Scientist: The starting design is a 64-residue minibinder against the mannose-specific IIA component of a bacterial PTS system.

Target: MIAILLVSHGTYATAMLDTARMILGPQEQAVAVGLTADESPDQLRAELVRAMESFQGTELLVLTDITSGTPFNTVVALSGQYPFRHLTGVNLPLLIETLICRQFVPMEELIKSLLEKAPDTFVDVDGKFGESRDGGEDWEEDGF

Starting binder: MKEYKFTKEQRKQIRAWAKGFLDQPNPNAEQVRKFLEDNMPGEVSNEMMAAALRIIAEYRIANL

This is the structural model for those sequences.
């Protein structure tokens, strides 16, 4: 099973993981770390190192909130010292897919499938469903 | 990995089973595997497991 370390500004990582657990139930080998306003980059780094060391013997995928900023930069800086893969710009649909699929596929396959899914996770609802104003069963389509 | 596709009737069956967990702890992977072994043809693959877990998650999202 691939371990997940979710890292963000503020409470975003914690809230996403809590929400995913509400939907999926308990999730082992998944940890969220948020950068608080009072934390230095060195304090965040220390928290990330402890989390990474807690996953020894397991492949690690790190998910960050947004490209650039202290969470992203700290993770990039650690990539020279710890083996992991890193994706940024995570949202709840991508986190849910990660937590399901990490049980069944190797790292390269997981990353490929997440990149393929990402465009479908951010939807202009008026554009997508405006064509179905006449009613019908559009919401009950096989939606993968 | 190949995507596994359940039939429309098989998806309905998974949703009906998932309904029983809305007021209980979520089924774990072992319970899902046993359900598929008992109710679906053939051996349970990793692709089948992932597809079933997605259907269960989608059902819970729609009904929480």
């Amino acid at each position: 099973m691939i371990a997940i370390l979710l890292v963000s500004h503020g409470t975003y990582a914690t809230a996403m993981l809590d929400t995913a657990r509400m939907i999926l139930g308990p999730q082992e080998q998944a940890v969220a770390v948020g950068l608080t306003a009072d934390e230095s980059p060195d304090q965040l780094r220390a928290e990330l190192v402890r989390a990474m060391e807690s996953f020894q013997g397991t492949e690690l995928l790190v998910l960050t909130d947004i490209t650039s900023g202290t969470p992203f930069n700290t993770v990039v800086a650690l990539s020279g010292q710890y083996p992991f893969r890193h994706l940024t710009g995570v949202n709840l649909p991508l986190l849910i897919e990660t937590l399901i699929c990490r049980q069944f596929v190797p790292m390269e396959e997981l990353i490929k499938s997440l990149l393929e899914k990402a465009p479908d996770t951010f939807v202009d609802v008026d554009g997508k469903f405006g064509e179905s104003r006449d009613g019908g069963e559009d919401w009950e389509e096989d939606g993968f | 990995m190949k995507e596994y596709k359940f039939t429309k009737e098989q998806r309905k069956q998974i949703r009906a089973w998932a309904k029983g967990f809305l007021d209980q702890p979520n089924p774990n992977a072992e319970q899902v595997r046993k359900f598929l072994e008992d109710n679906m043809p053939g051996e349970v693959s990793n692709e089948m497991m992932a597809a079933a877990l997605r259907i269960i998650a989608e059902y819970r999202i729609a009904n929480l």

How does it sit?

Colleague: Every structure and outcome here is computed, not measured. The binder's helix 3 provides most of the contact: Asn46, Met49, Ala50 and Leu53 gather around target Phe104, Arg54 forms a salt bridge with target Glu97, and Arg60 and Ile61 reach target Ile23. From the binder's loops, Met1 meets target Val105 and Glu109, while Asn26 and Leu64 lie by target Ile23.

Scientist: The binder's Asn26 hydrogen-bonds to the backbone of target Ile23 and Leu24 and rests against Leu24 and Gly25. What would you expect from Asn26Ala?

Colleague: Expect much stronger binding, probably. Alanine keeps only the contact with target Leu24, so a small nonpolar group seems to suit this spot better than those hydrogen bonds. This becomes the current lead.

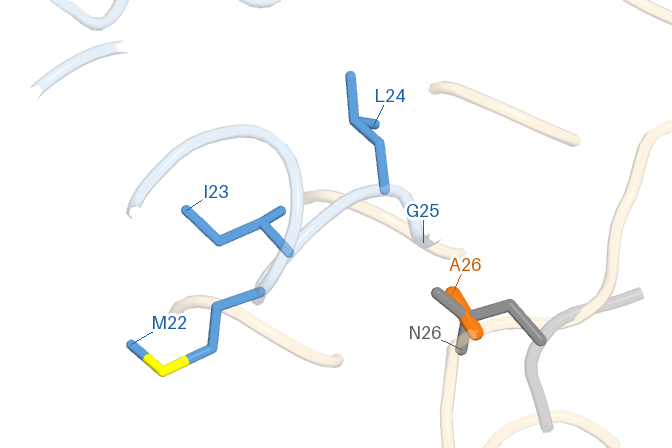
Asn26Ala beside target Ile23, Leu24 and Gly25, with the old side chain gray, the new one orange and target residues blue. Here and below, any dashes link polar atoms that lie close in one sampled model; a bond that most other predictions lack is treated as absent in the text.

Scientist: In helix 3, Ala50 touches target Phe104. If I ordered Ala50Ile, would it bind better or worse than the current lead?

Colleague: Better; predicted binding improves, and the replacement stays. Isoleucine reaches target Cys101 as well as Phe104, probably filling hydrophobic space. Binder Asn46 also gains a hydrogen bond to the Phe104 backbone, and binder Met1 settles against target Glu109.

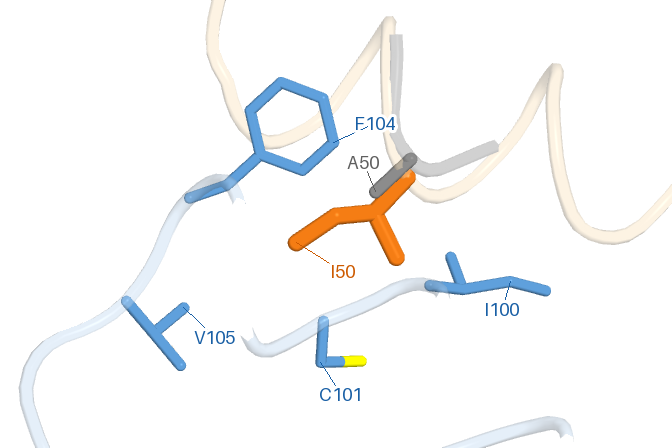
Ala50Ile near target Cys101 and Phe104.

Scientist: One turn along, Leu53 lies against target Ile100 and Phe104. Does Leu53Phe leave binding unchanged?

Colleague: Yes, about unchanged in the prediction. The ring meets the same partners and apparently adds little, so leucine stays.

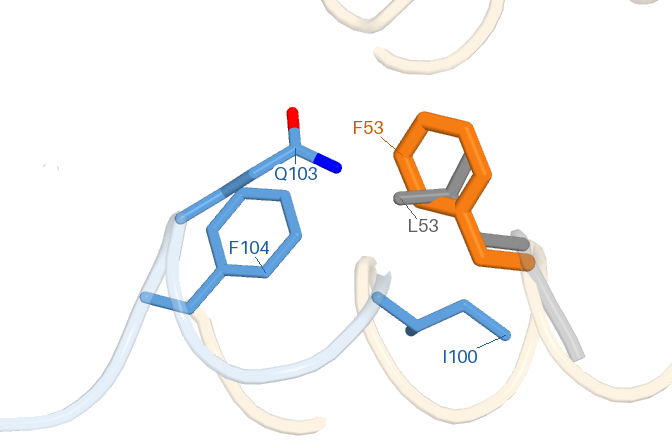
Leu53Phe near target Ile100 and Phe104.

Scientist: The binder's Met49 also contacts target Phe104. I claim Met49Trp binds better than the current lead. Do you agree?

Colleague: I disagree; it is predicted to bind far worse. Tryptophan still touches Phe104, so the contacts don't explain the drop. Perhaps its rigid rings fit poorly where flexible methionine can adapt.

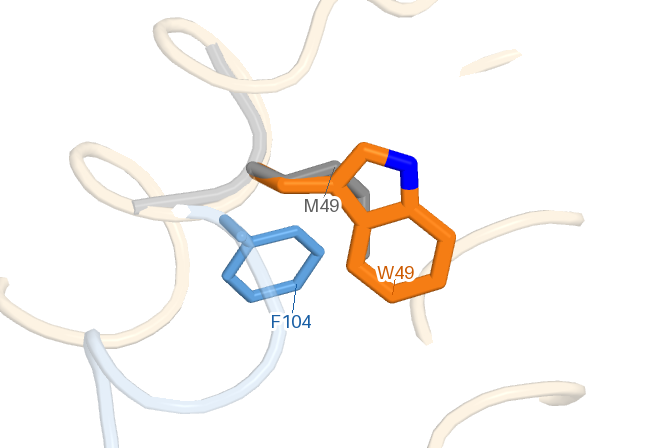
Met49Trp beside target Phe104.

Scientist: Ala57, in helix 3, only grazes target Ile23, Leu24, Ile96 and Ile100. Is Ala57Ile an upgrade?

Colleague: No, a predicted downgrade. Isoleucine presses against target Leu24 and Ile100, but binder Arg60 and Leu64 lose their contacts with target Met22. The extra bulk may push the end of the helix away.

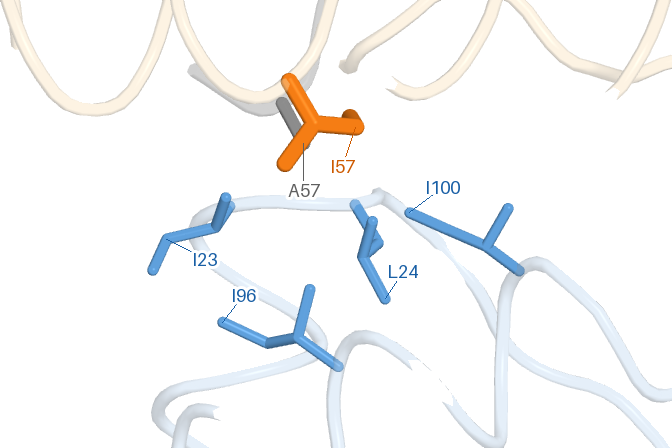
Ala57Ile among target Ile23, Leu24, Ile96 and Ile100.

Scientist: Met48, in the same helix, has no lasting target contact. Does Met48Ala improve recognition?

Colleague: No; modelled recognition is essentially unaffected. Alanine makes no steady contact either, as suits a position outside the interface. Binder Asn46 loses its hydrogen bond to target Phe104 without evident cost.

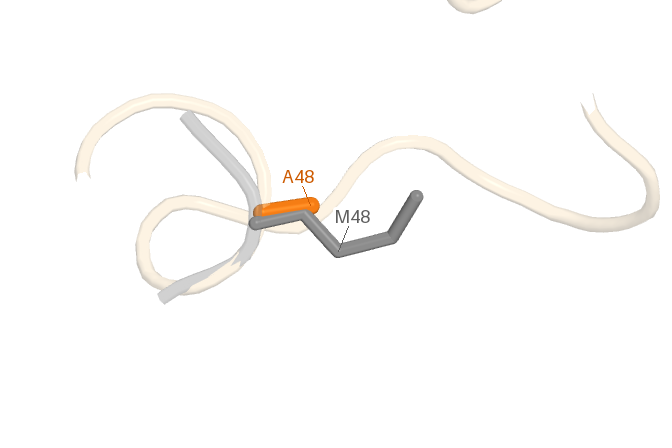
Met48Ala, with no target residue close enough to draw.

Scientist: In the binder's helix 1, Lys8 brushes target Glu141. What would you expect from Lys8Ile?

Colleague: Expect roughly unchanged binding. Isoleucine has no stable partner on the target, and the lysine's fleeting attraction probably contributes little.

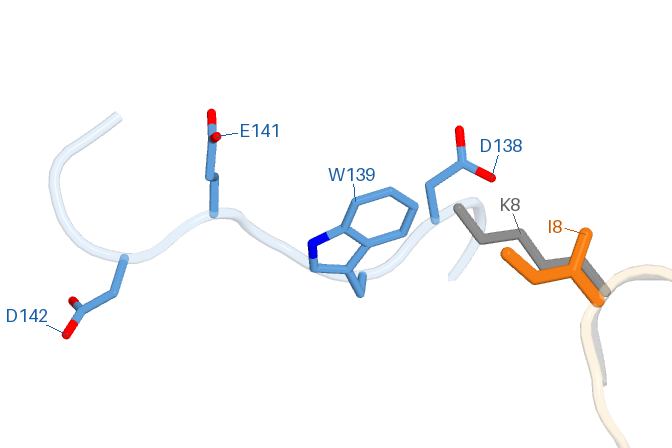
Lys8Ile near target Trp139, Glu141 and Asp142.

Scientist: Back in helix 3, Arg60 hydrogen-bonds to the backbone of target Met22 and Ile23. Before I order Arg60Val, is it better or worse?

Colleague: Neither; predicted binding is about the same. Valine gives up the hydrogen bonds and rests on target Ile23, which might compensate, or the bonds may be worth little.

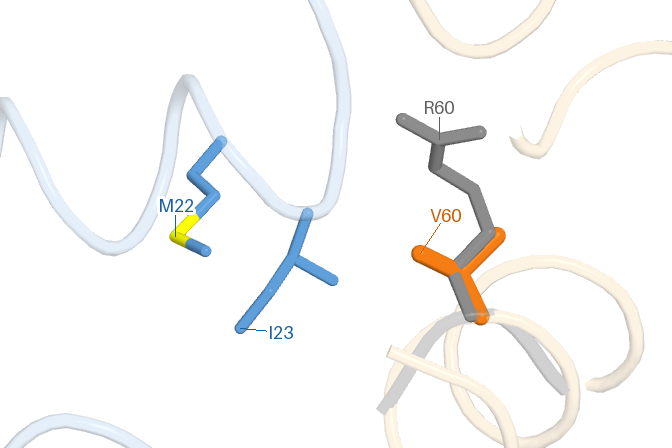
Arg60Val beside target Met22 and Ile23.

Scientist: Does Arg60Met, replacing that same hydrogen-bonding arginine, leave binding unchanged?

Colleague: Yes, much the same as computed. Methionine hardly reaches target Ile23, which suggests the hydrogen bonds are dispensable even without new packing. The current lead keeps arginine.

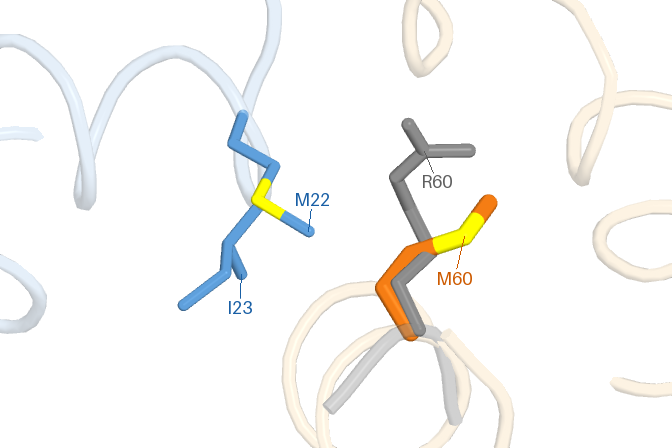
Arg60Met beside target Met22 and Ile23.

Scientist: Arg11, in helix 1, makes a salt bridge with target Asp142. Suppose I claim Arg11His binds better.

Colleague: I disagree; it is predicted to be about equal. Histidine holds no steady contact, so the bridge seems to add little, as is common when water competes for the charges.

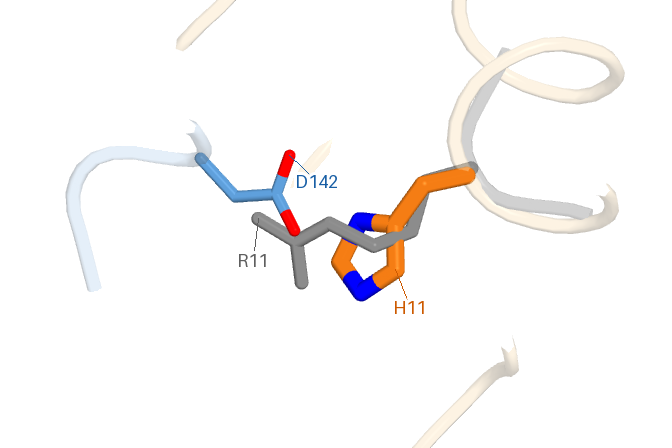
Arg11His near target Asp142.

Scientist: A turn later, Arg15 just skims target Asp142. Is Arg15Asn an upgrade?

Colleague: No, more of a sidegrade in the prediction. The shorter, neutral asparagine loses a contact that is probably marginal anyway.

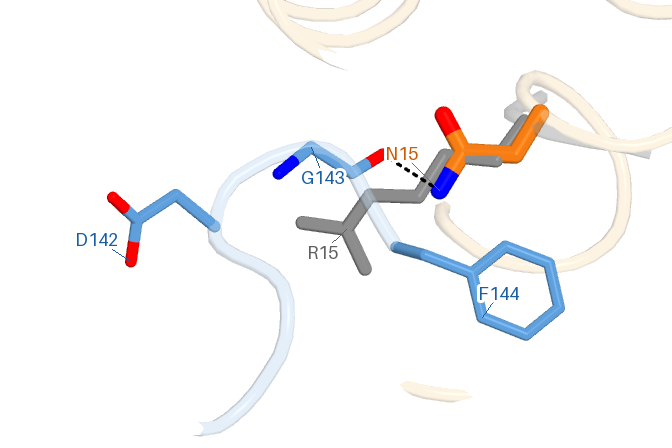
Arg15Asn near target Asp142, Gly143 and Phe144.

Scientist: Ile61, in helix 3, leans on target Ile23. Does Ile61Thr improve recognition?

Colleague: No; computed recognition is about level. The smaller, more polar threonine scarcely meets Ile23, but binder Arg60 now packs there, possibly making up the difference.

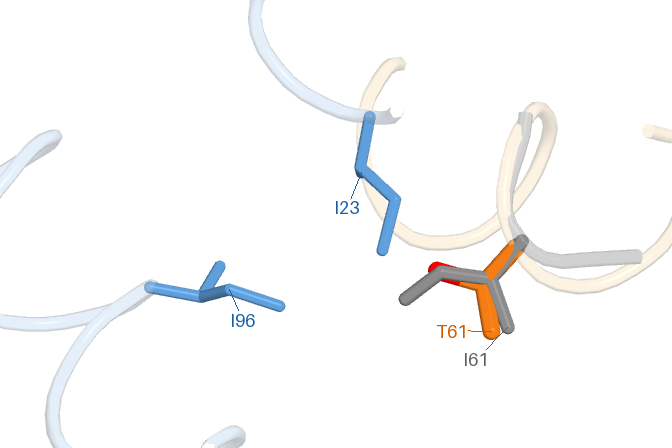
Ile61Thr near target Ile23 and Ile96.

Scientist: In the current lead, the terminal Leu64 sits against target Met22. What would you expect from Leu64His?

Colleague: Expect weaker binding, likely. Histidine only grazes Met22, although binder Glu58 gains contact with target Phe144. A greasy leucine probably suits the methionine better than a polar ring does.

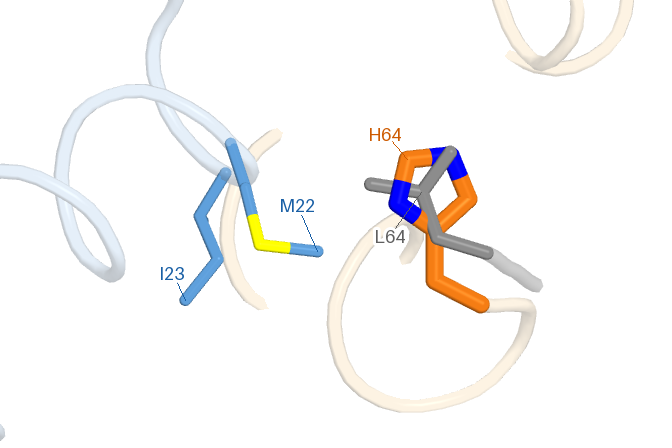
Leu64His beside target Met22 and Ile23.

Scientist: Returning to binder Arg15 and its faint contact with target Asp142, would Arg15Val be a better or worse one to order?

Colleague: Neither; expected binding is about the same. Valine has no steady target contact, again suggesting a peripheral position. Binder Glu58 and Arg60 gain packing on target Phe144 and Ile23, respectively, without clear benefit.

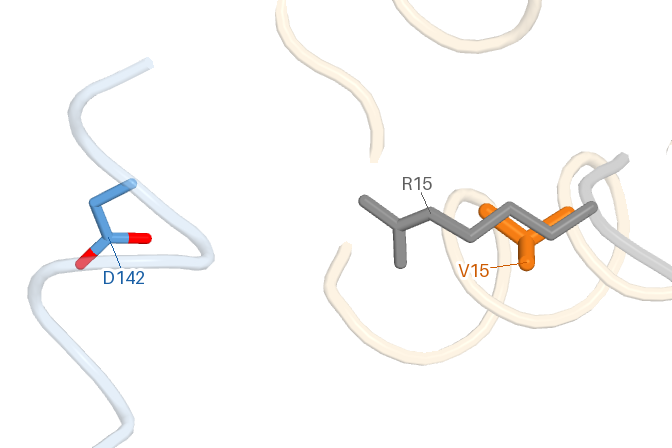
Arg15Val near target Asp142.

Scientist: Asn46, in helix 3, touches target Phe104 and hydrogen-bonds to its backbone. Does Asn46Leu leave binding unchanged?

Colleague: No, predicted binding goes down. Leucine keeps the packing, but its side chain cannot hydrogen-bond. Since Met48Ala loses that bond harmlessly, leucine's shape or lack of polarity may also matter.

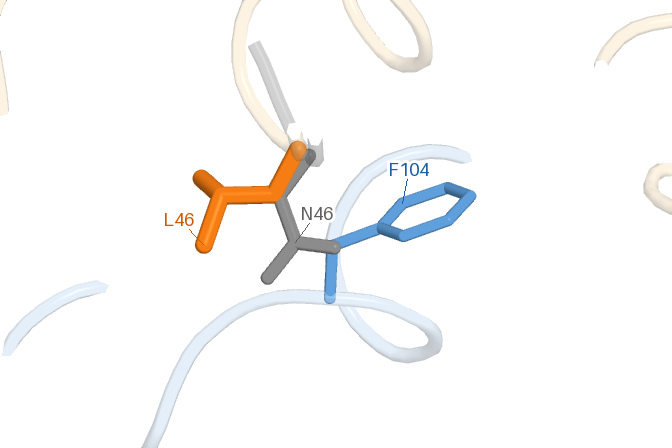
Asn46Leu beside target Phe104.

Scientist: The binder's loop residue Ala26 rests on target Leu24. My claim is that Ala26Gly binds better. Agree or disagree?

Colleague: Disagree; it is predicted to bind worse. Glycine only brushes target Leu24 and Gly25. Removing the methyl group probably costs packing and may loosen the loop.

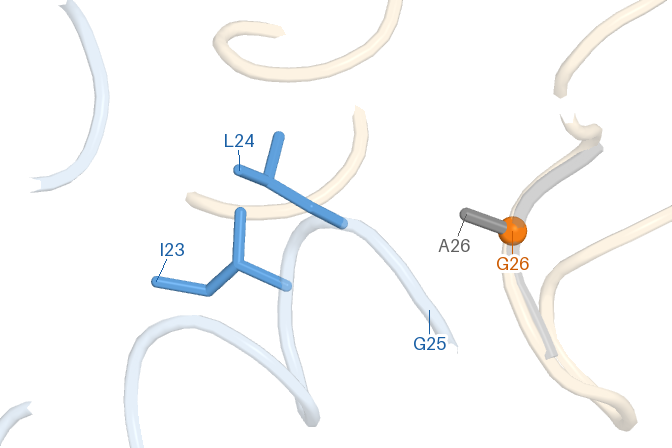
Ala26Gly beside target Leu24 and Gly25.

Scientist: Glu58, in helix 3, has no steady target contact in the current lead. Is Glu58Ala an upgrade?

Colleague: Yes, a predicted upgrade, and it joins the current lead. Alanine contacts target Asp142, binder Arg54 and Ile61 gain packing on target Phe144, and binder Arg60 on target Ile23. Removing a negative charge plausibly lets the target's acidic tail settle closer.

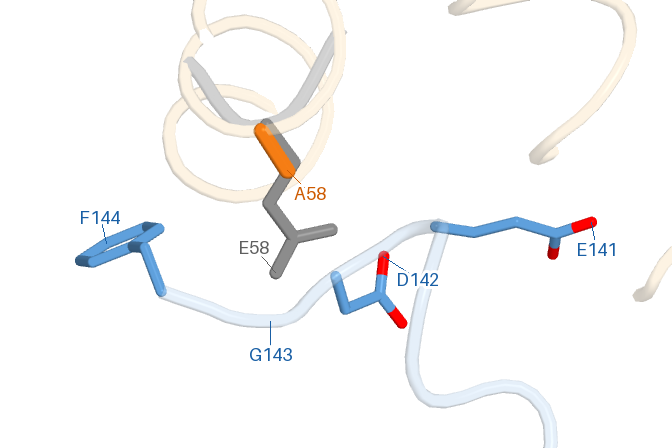
Glu58Ala near target Glu141, Asp142 and Phe144.

Scientist: Binder Ala26 still touches target Leu24. Does Ala26Leu improve recognition?

Colleague: No, modelled recognition worsens sharply. Leucine still meets Leu24, while binder Leu64 gains packing on target Ile23 and binder Arg60 loses it. Those shifts hardly explain so large a drop, but with asparagine and glycine also trailing alanine, the site seems to suit a methyl group and little more.

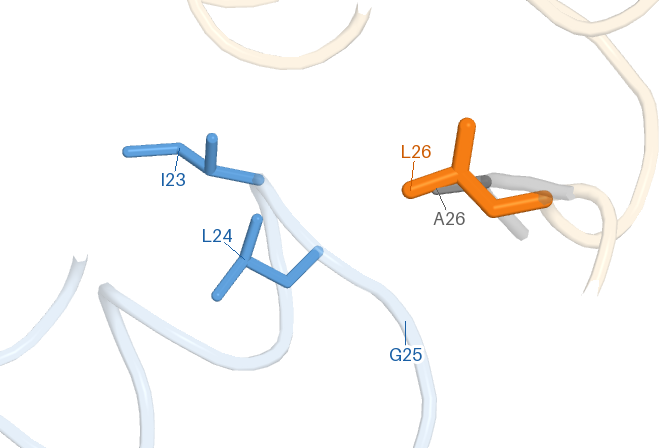
Ala26Leu beside target Ile23, Leu24 and Gly25.

Scientist: Which design comes out best overall?

Colleague: The one carrying Asn26Ala, Ala50Ile and Glu58Ala. It is predicted to bind far better than the start, and its interface is modelled with confidence.

Its sequence: MKEYKFTKEQRKQIRAWAKGFLDQPAPNAEQVRKFLEDNMPGEVSNEMMIAALRIIAAYRIANL

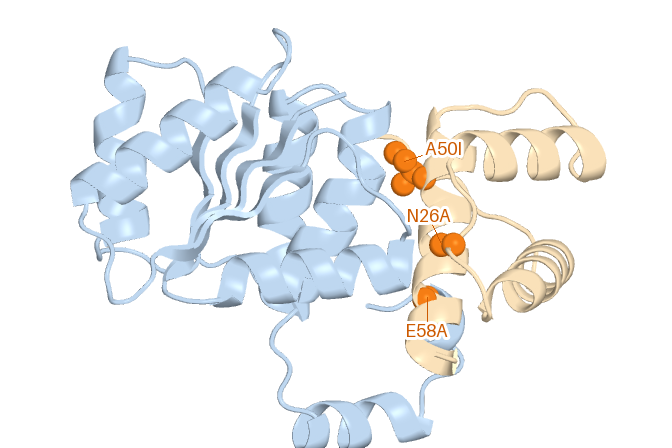
The final complex, with the target pale blue, the binder pale orange and the side chains that differ from the start as orange spheres.

Scientist: So what does this target want from a binder?

Colleague: The predictions favor hydrophobic cover for target Ile100, Cys101 and Phe104: isoleucine at binder position 50, leucine or phenylalanine at 53, and methionine rather than tryptophan at 49. Beside these, position 46 does better with polar asparagine than with leucine.

Around target Met22 to Leu24, they favor alanine at binder positions 26 and 57 and leucine over histidine at 64. Added bulk at either alanine is best avoided, as is glycine at 26. Near the target's acidic tail, they favor small, neutral alanine over glutamate at binder position 58.

Binder positions 8, 11, 15, 48, 60 and 61 tolerate the replacements tried, though those trials precede Glu58Ala, and in the final design Arg11 and Arg15 both form salt bridges with target Glu141. The binder's Met1 and Arg54 also sit in the interface, but no trial tests what they contribute.